Swapping residues in a nanobody against a RusA family endonuclease

The target is a RusA family crossover junction endodeoxyribonuclease from an unclassified Nesterenkonia.

Target sequence: MSPSPSELHITVRGIPAPQGSKKGIAIKKGGKHTGKVAMIESAGDKVKTWRQDVRDAAIAAAEGAGWHAPRGPIAVDIICYLARPKGHFRTGRNADLLREAAPAFHTTKPDKDKLERATNDALTSSGVIIDDSNIVGGSTWKQFADTRTPGAHIIIRDLQEHTA

Starting nanobody, numbered sequentially like the target: QVQLVESGGSLVQPGGSLRLSCAASGRTLIDYVVGWFRQAPGKEREFVAAILWIFGRTNYADSAKGRFTLSRDNTKNTVYLQMNSLKPDDTAVYYCAAREDIDGPSKAEKYDYWGQGTQVTVSS

This is the structural model for those sequences.
Amino acid sequence: MSPSPSELHITVRGIPAPQGSKKGIAIKKGGKHTGKVAMIESAGDKVKTWRQDVRDAAIAAAEGAGWHAPRGPIAVDIICYLARPKGHFRTGRNADLLREAAPAFHTTKPDKDKLERATNDALTSSGVIIDDSNIVGGSTWKQFADTRTPGAHIIIRDLQEHTA
Amino acid sequence: QVQLVESGGSLVQPGGSLRLSCAASGRTLIDYVVGWFRQAPGKEREFVAAILWIFGRTNYADSAKGRFTLSRDNTKNTVYLQMNSLKPDDTAVYYCAAREDIDGPSKAEKYDYWGQGTQVTVSS
Repeated sequence: MSPSPSELHITVRGIPAPQGSKKGIAIKKGGKHTGKVAMIESAGDKVKTWRQDVRDAAIAAAEGAGWHAPRGPIAVDIICYLARPKGHFRTGRNADLLREAAPAFHTTKPDKDKLERATNDALTSSGVIIDDSNIVGGSTWKQFADTRTPGAHIIIRDLQEHTA
Repeated sequence: QVQLVESGGSLVQPGGSLRLSCAASGRTLIDYVVGWFRQAPGKEREFVAAILWIFGRTNYADSAKGRFTLSRDNTKNTVYLQMNSLKPDDTAVYYCAAREDIDGPSKAEKYDYWGQGTQVTVSS
């Protein structure tokens, strides 16, 4: 039986989406509030799709690498790649070029922490992680995809080592 | 949109040390893999070392392990290759390269951006 590797690298293609994106909208009839609320589904559907994309990629990467979820402490590093808004680009025949003032870092919604929670939830439900409580460290970033396909790159490290 | 400029190549005696720099302009390197390759006369370009910038994770060719060290300076958008215990076999043009696709092996064809190269000569 081959030993599990000390790291698992997962490349996810998809649109990263944040945890907890439900909103209520008050319903009116004849210009008057009914007291009812309609829930907007678009954010909820997006996070379900994102979690499925993460789960599928995680399972495939684990199978290809011979990865077995560690019983001990792990670190999880994540980069989420998000599409640039159209307004970051020039117009006309130069529309493929960024404006000089286009930001280098992604400083708008979705929040990094909410992307991290959605992604970690999917990693746990995929079985590549036993329990979120085993995650003792790591970093999460959000960045523009630019020429890359939107998605994420994830590194899970088994921190249980033999004595040196 | 990424431009890479190497510097620091020179003539050095065997056993000496040298630090190469790779400064990037146009875009931050934070979400790239930055690698060093070298090409000696009559040989194919070979991998030396690479860093996944954002996480600080390094990978070295066997010929570089224990002698060469990568580091980064976010404020200068620069990667350094510290080369110690230099040997005549280290004589080559050293190239800095960057790739957006941070997955997969460190092969030259995976790298999207290349610098002009800087000459390192190890000779008495």

Nothing here was measured; every structure and every effect on binding is a computed prediction.

The first trial was F55P, in the nanobody's CDR2, where F55 lay against the target's strand residues D77, I78, I79 and I155. Predicted affinity following the swap turned out lower. The variant could not be placed reliably on the target. Proline offers far less surface than a phenyl ring and constrains the backbone, and either could have mattered.

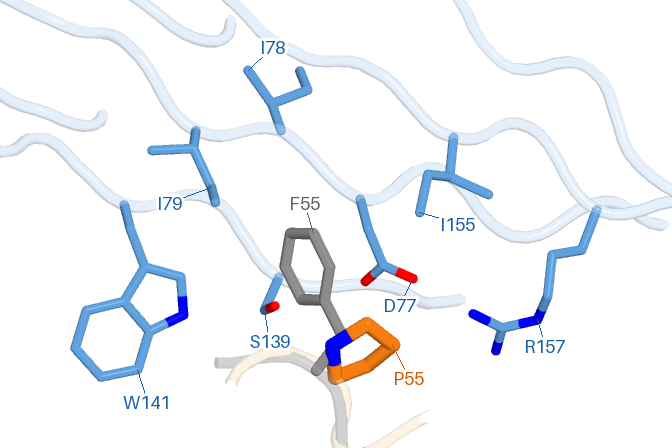
F55P, laid onto the earlier design's pose near target D77, I78, I79 and I155, with the old side chain gray, the new one orange and target residues blue. In every panel, a dashed line is a polar contact in that particular model; a bond that most other predictions lack is treated as absent in the text.

Trial 2 was R57A, also in CDR2. R57 formed a salt bridge with the target's E7 while sitting near the like-charged R157. The bottom line was poorer predicted binding, with no dependable pose. Alanine cannot pair with E7, and that pairing was probably worth more than any relief from repulsion.

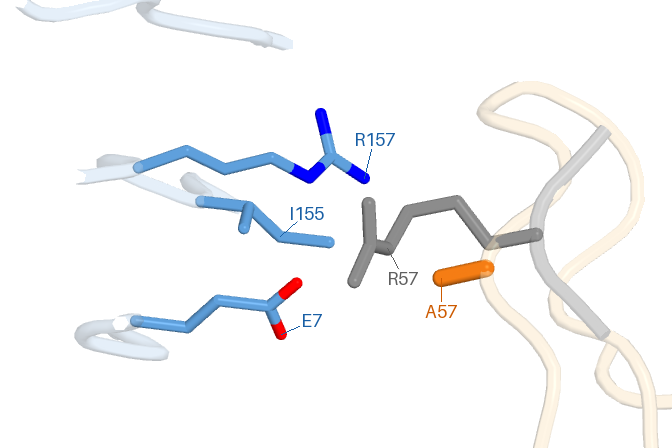
R57A with target E7, I155 and R157.

Trial 3, I30F, moved to CDR1, where I30 rested on the target's F105 and W141. Modelled binding went up, and the variant became the parent sequence. F30 touched the same partners, so the gain likely came from a broad ring fitting these aromatic side chains better than isoleucine did.

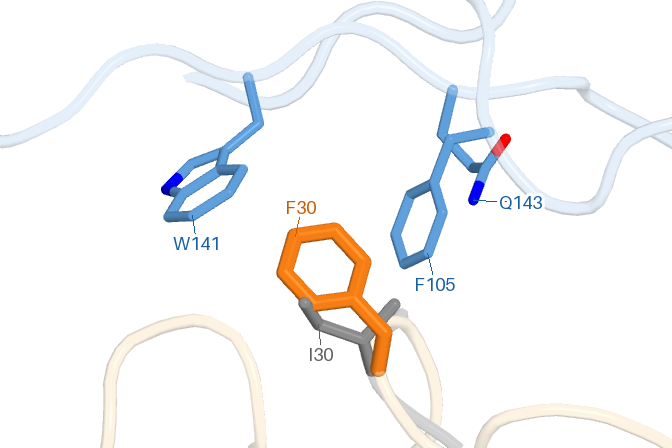
I30F with target F105, W141 and Q143.

Trial 4 was E100D in CDR3. E100 made a hydrogen bond to the target's T147 and a backbone hydrogen bond with R148, but lay close to the negatively charged D146. In this variant, the nanobody's predicted hold was about unchanged, and the parent sequence stayed. D100 kept those bonds, leaned on R148 and no longer crowded D146. Shortening the acid while keeping its charge apparently gained little.

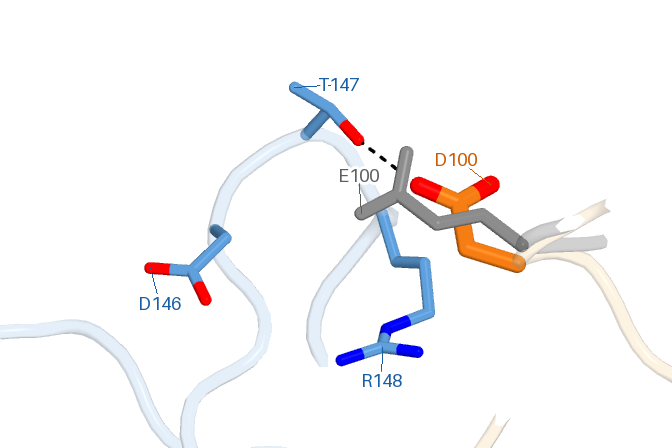
E100D with target D146, T147 and R148.

Trial 5 was D31E in CDR1, where D31 engaged the target's R148 through a salt bridge and a backbone hydrogen bond. All told, the variant was predicted to bind more weakly, and its position on the target was uncertain. Since the charge was the same, glutamate's extra methylene may have spoiled the fit.

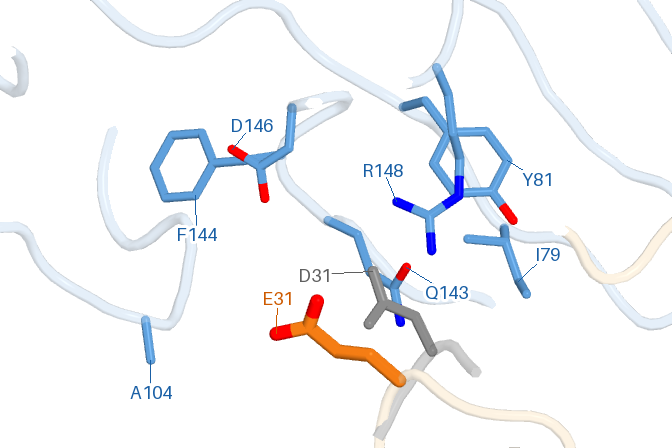
D31E with target I79, Q143, D146 and R148.

Trial 6 was I54F in CDR2, where I54 nestled against the target's I79 and W141. Computed affinity turned out far lower, and no convincing complex emerged. Both side chains are hydrophobic, which points to shape: a rigid ring may not fit a space that suits a compact, branched residue.

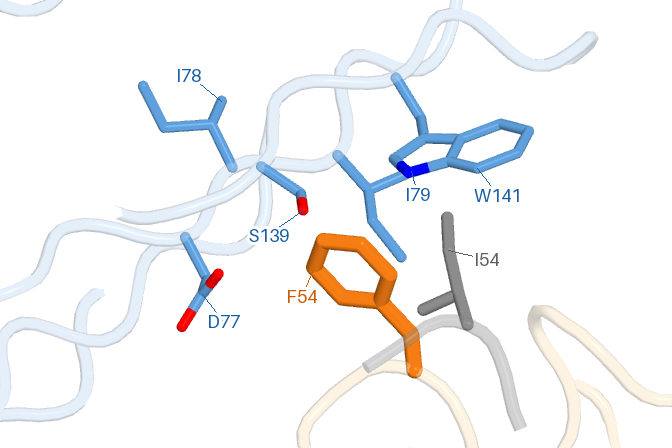
I54F with target I79, S139 and W141.

Trial 7 was E100S, replacing the glutamate that bonded to the target's T147 and R148 beside D146. The upshot was improved predicted binding, and the swap joined I30F in the parent sequence. S100 kept the backbone hydrogen bond with R148 and gave up the bond to T147. Given that aspartate had not helped, removing the negative charge from the neighborhood of D146 is a plausible reason.

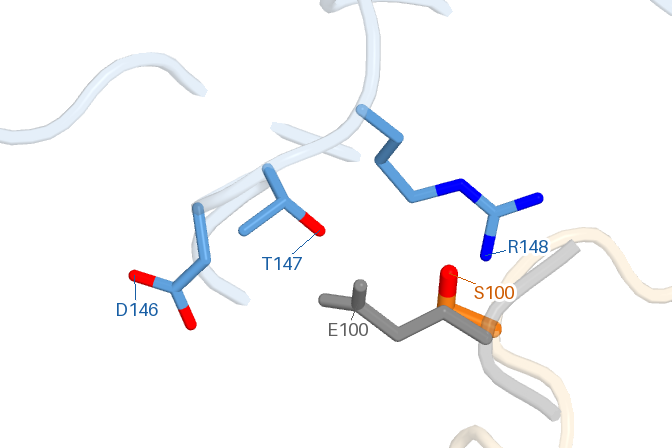
E100S with target D146, T147 and R148.

Trial 8 was P105L, at a CDR3 proline with no lasting contact with the target. Predicted binding went down. The leucine found no partner either, and although the nanobody's R57 now rested against the target's R157, its D103 lost a hydrogen bond to the target's T11. The proline may have been holding the loop in shape for that bond.

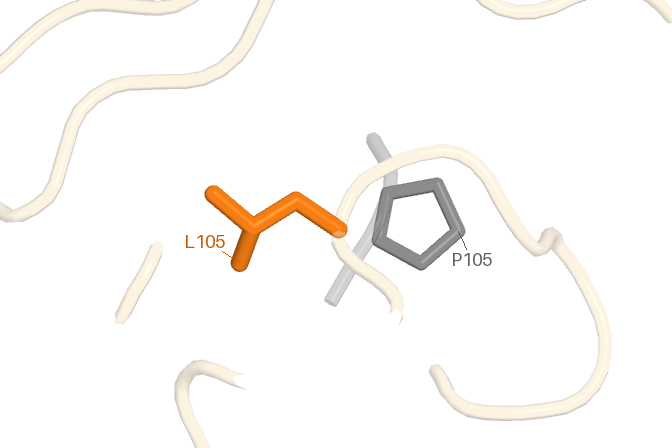
P105L, with no target residue close enough to draw.

Trial 9 was F55G, removing the ring that lay across the target's D77, I78 and I155. The modelled hold on the target was much weaker, with no trustworthy pose. As with proline, the likely cost was leaving a largely hydrophobic patch uncovered, and glycine may also have loosened the loop.

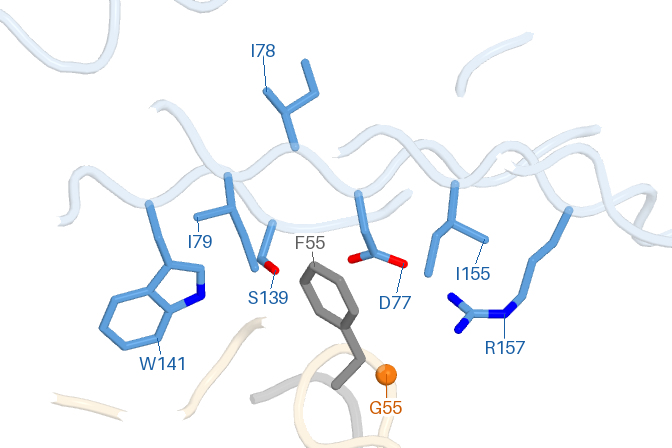
F55G with target D77, I78, I79 and I155.

Trial 10 was S100P, at the serine that shared a backbone hydrogen bond with the target's R148. Overall, the variant was predicted to bind no differently, so serine stayed. Proline preserved the bond, suggesting that the serine hydroxyl was dispensable and that a small, uncharged residue was enough.

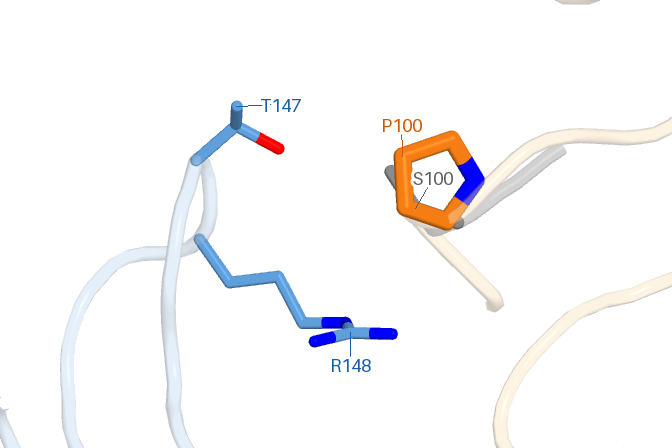
S100P with target T147 and R148.

Trial 11, F55Y, added a hydroxyl to the ring resting on the target's D77, I78 and I155. Predicted affinity turned out far lower, and the variant had no well-defined placement. Being aromatic was apparently not sufficient. The hydroxyl may have lacked room, or been buried without a good partner.

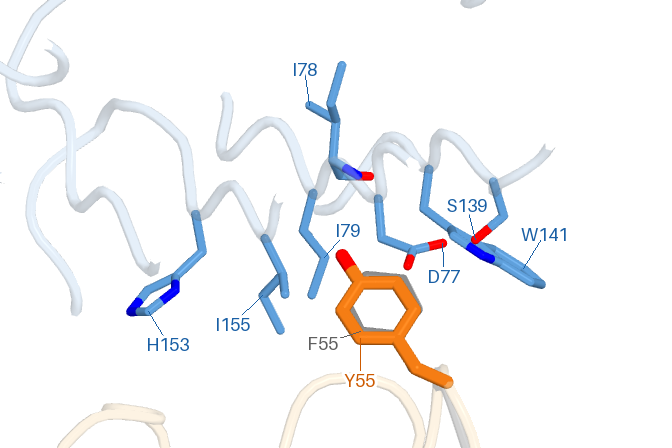
F55Y with target D77, I78, I79 and I155.

Trial 12 was L29I, at a CDR1 leucine that made no consistent contact with the target. The bottom line was greatly improved predicted binding, and the swap entered the parent sequence. I29 also stayed off the target, but other nanobody residues gained contacts: T28 with the target's A104, D31 with I79, and W53 with W141. Isoleucine branches closer to the backbone than leucine does, and it may have reseated CDR1 and the adjoining part of CDR2.

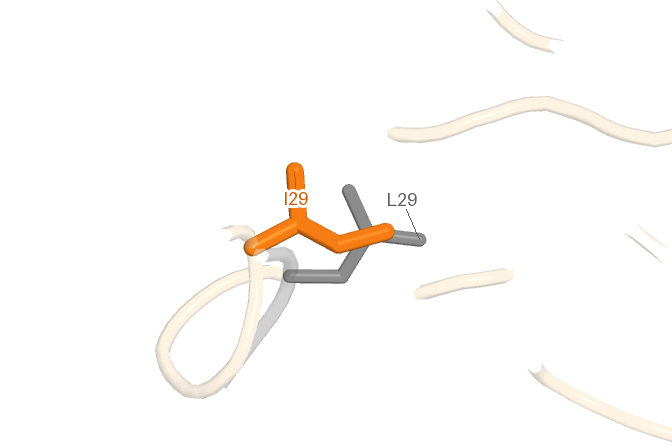
L29I, with no target residue near enough to show.

Trial 13 was Y32K in CDR1, where Y32 only grazed the target's R148. Computed binding fell sharply. K32 put a positive charge beside that arginine, and the nanobody lost R27's salt bridge to the target's D146, along with T28's contact with A104 and F30's with Q143. Repulsion, loss of the ring's support, or both may have displaced the loop.

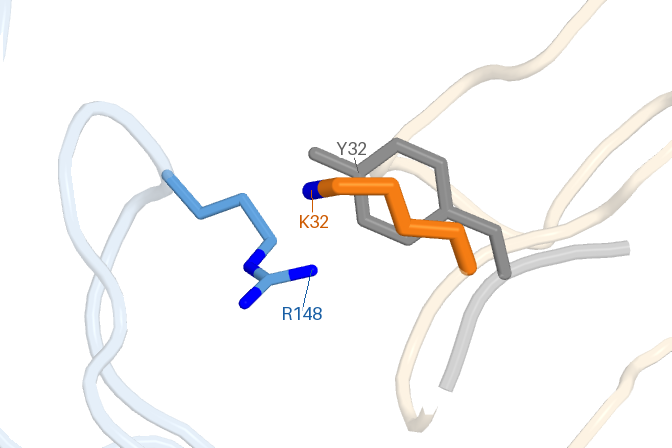
Y32K with target R148.

Trial 14 was Y32F, at the same tyrosine on the fringe of the target's R148. The nanobody's predicted hold was essentially unchanged, and tyrosine was retained. F32 brushed R148 just as lightly, so the hydroxyl seemed to add little to an uncharged ring.

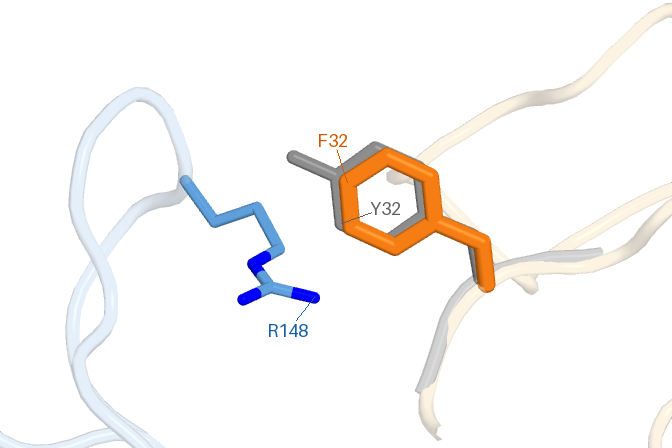
Y32F with target R148.

Trial 15 was G104D, at a CDR3 glycine with no persistent target contact. All told, the variant was predicted to bind much more weakly. D104 gained no steady partner, and while the nanobody's Y32 settled against the target's R148, the bond from its D103 to the target's T11 disappeared, as it had with P105L. Glycine allows backbone angles that other residues resist, and this loop may need them.

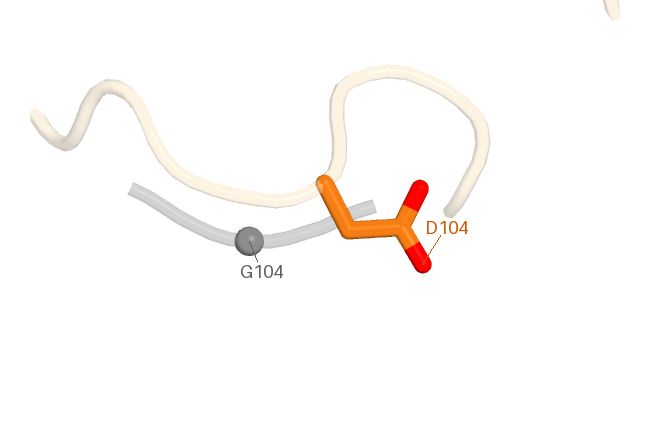
G104D, with no target residue within drawing range.

Trial 16 repeated D31E on the updated parent sequence, where D31 touched the target's I79 and Q143 and formed a salt bridge with R148. Expected affinity turned out far lower, again without a reliable pose. A loss in both backgrounds supported the idea that this site needs the shorter acid.

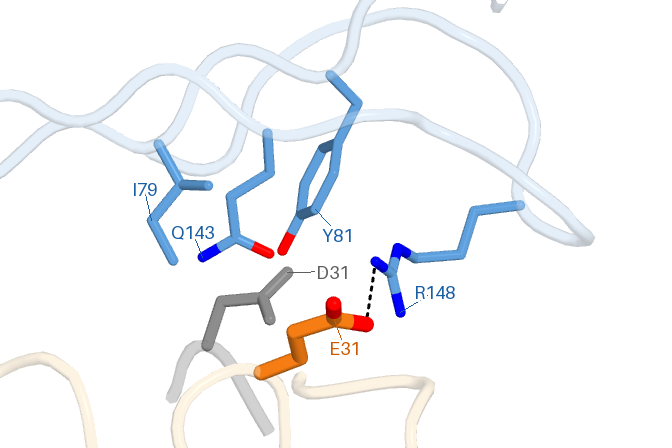
D31E with target I79, Y81, Q143 and R148.

Trial 17 was F55H, with F55 now spanning the target's D77, I78, I79, W141 and I155. The result was much poorer predicted binding, and the variant's placement was unresolved. Histidine's smaller, more polar ring was probably a poor match for this patch, which had accepted none of the replacements tried.

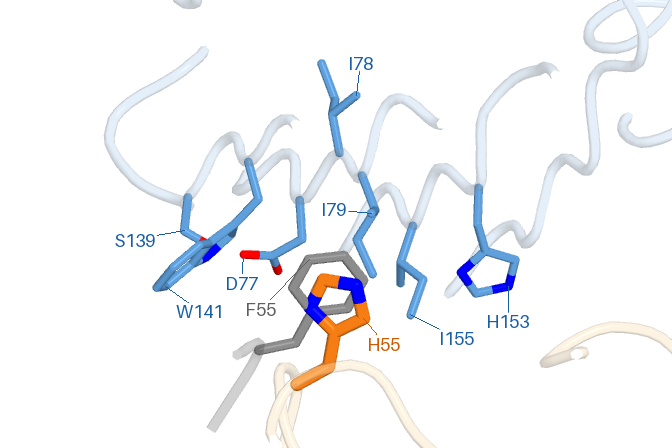
F55H with target D77, I79, W141 and I155.

The best design was the one from trial 12, carrying L29I/I30F/E100S. It was predicted to bind far better than the starting nanobody, with a confidently modelled interface.

Final sequence: QVQLVESGGSLVQPGGSLRLSCAASGRTIFDYVVGWFRQAPGKEREFVAAILWIFGRTNYADSAKGRFTLSRDNTKNTVYLQMNSLKPDDTAVYYCAARSDIDGPSKAEKYDYWGQGTQVTVSS

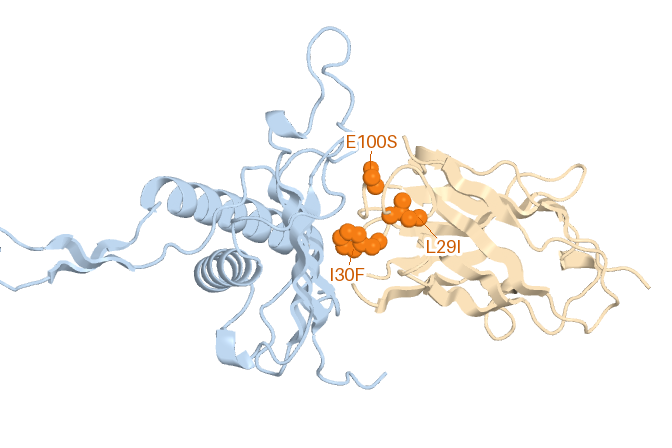
The final complex, with the target pale blue, the nanobody pale orange and the side chains that differ from the start as orange spheres.

Against this target, the predictions favor closely fitted hydrophobic side chains over the strand surface around I79, W141 and I155 and the nearby loop residue F105. On the nanobody, that means phenylalanine at 30 and 55 and isoleucine at 54, with W53 also meeting the target's W141. A ring at 54, or a smaller or more polar residue at 55, is best avoided.

Around that center, the predictions favor the nanobody's short D31 paired with the target's R148, and R57 paired with E7. R27's salt bridge to the target's D146 and I102's contact with H153 were also present, though never tested directly. Near the target's D146 to R148 loop, nanobody position 100 does best small and uncharged, and position 32 with an aromatic ring rather than lysine.

Finally, the predictions favor care with nanobody residues that make no steady contact themselves. Isoleucine at 29 appears to position CDR1, while G104 and P105 appear to keep D103 bonded to the target's T11.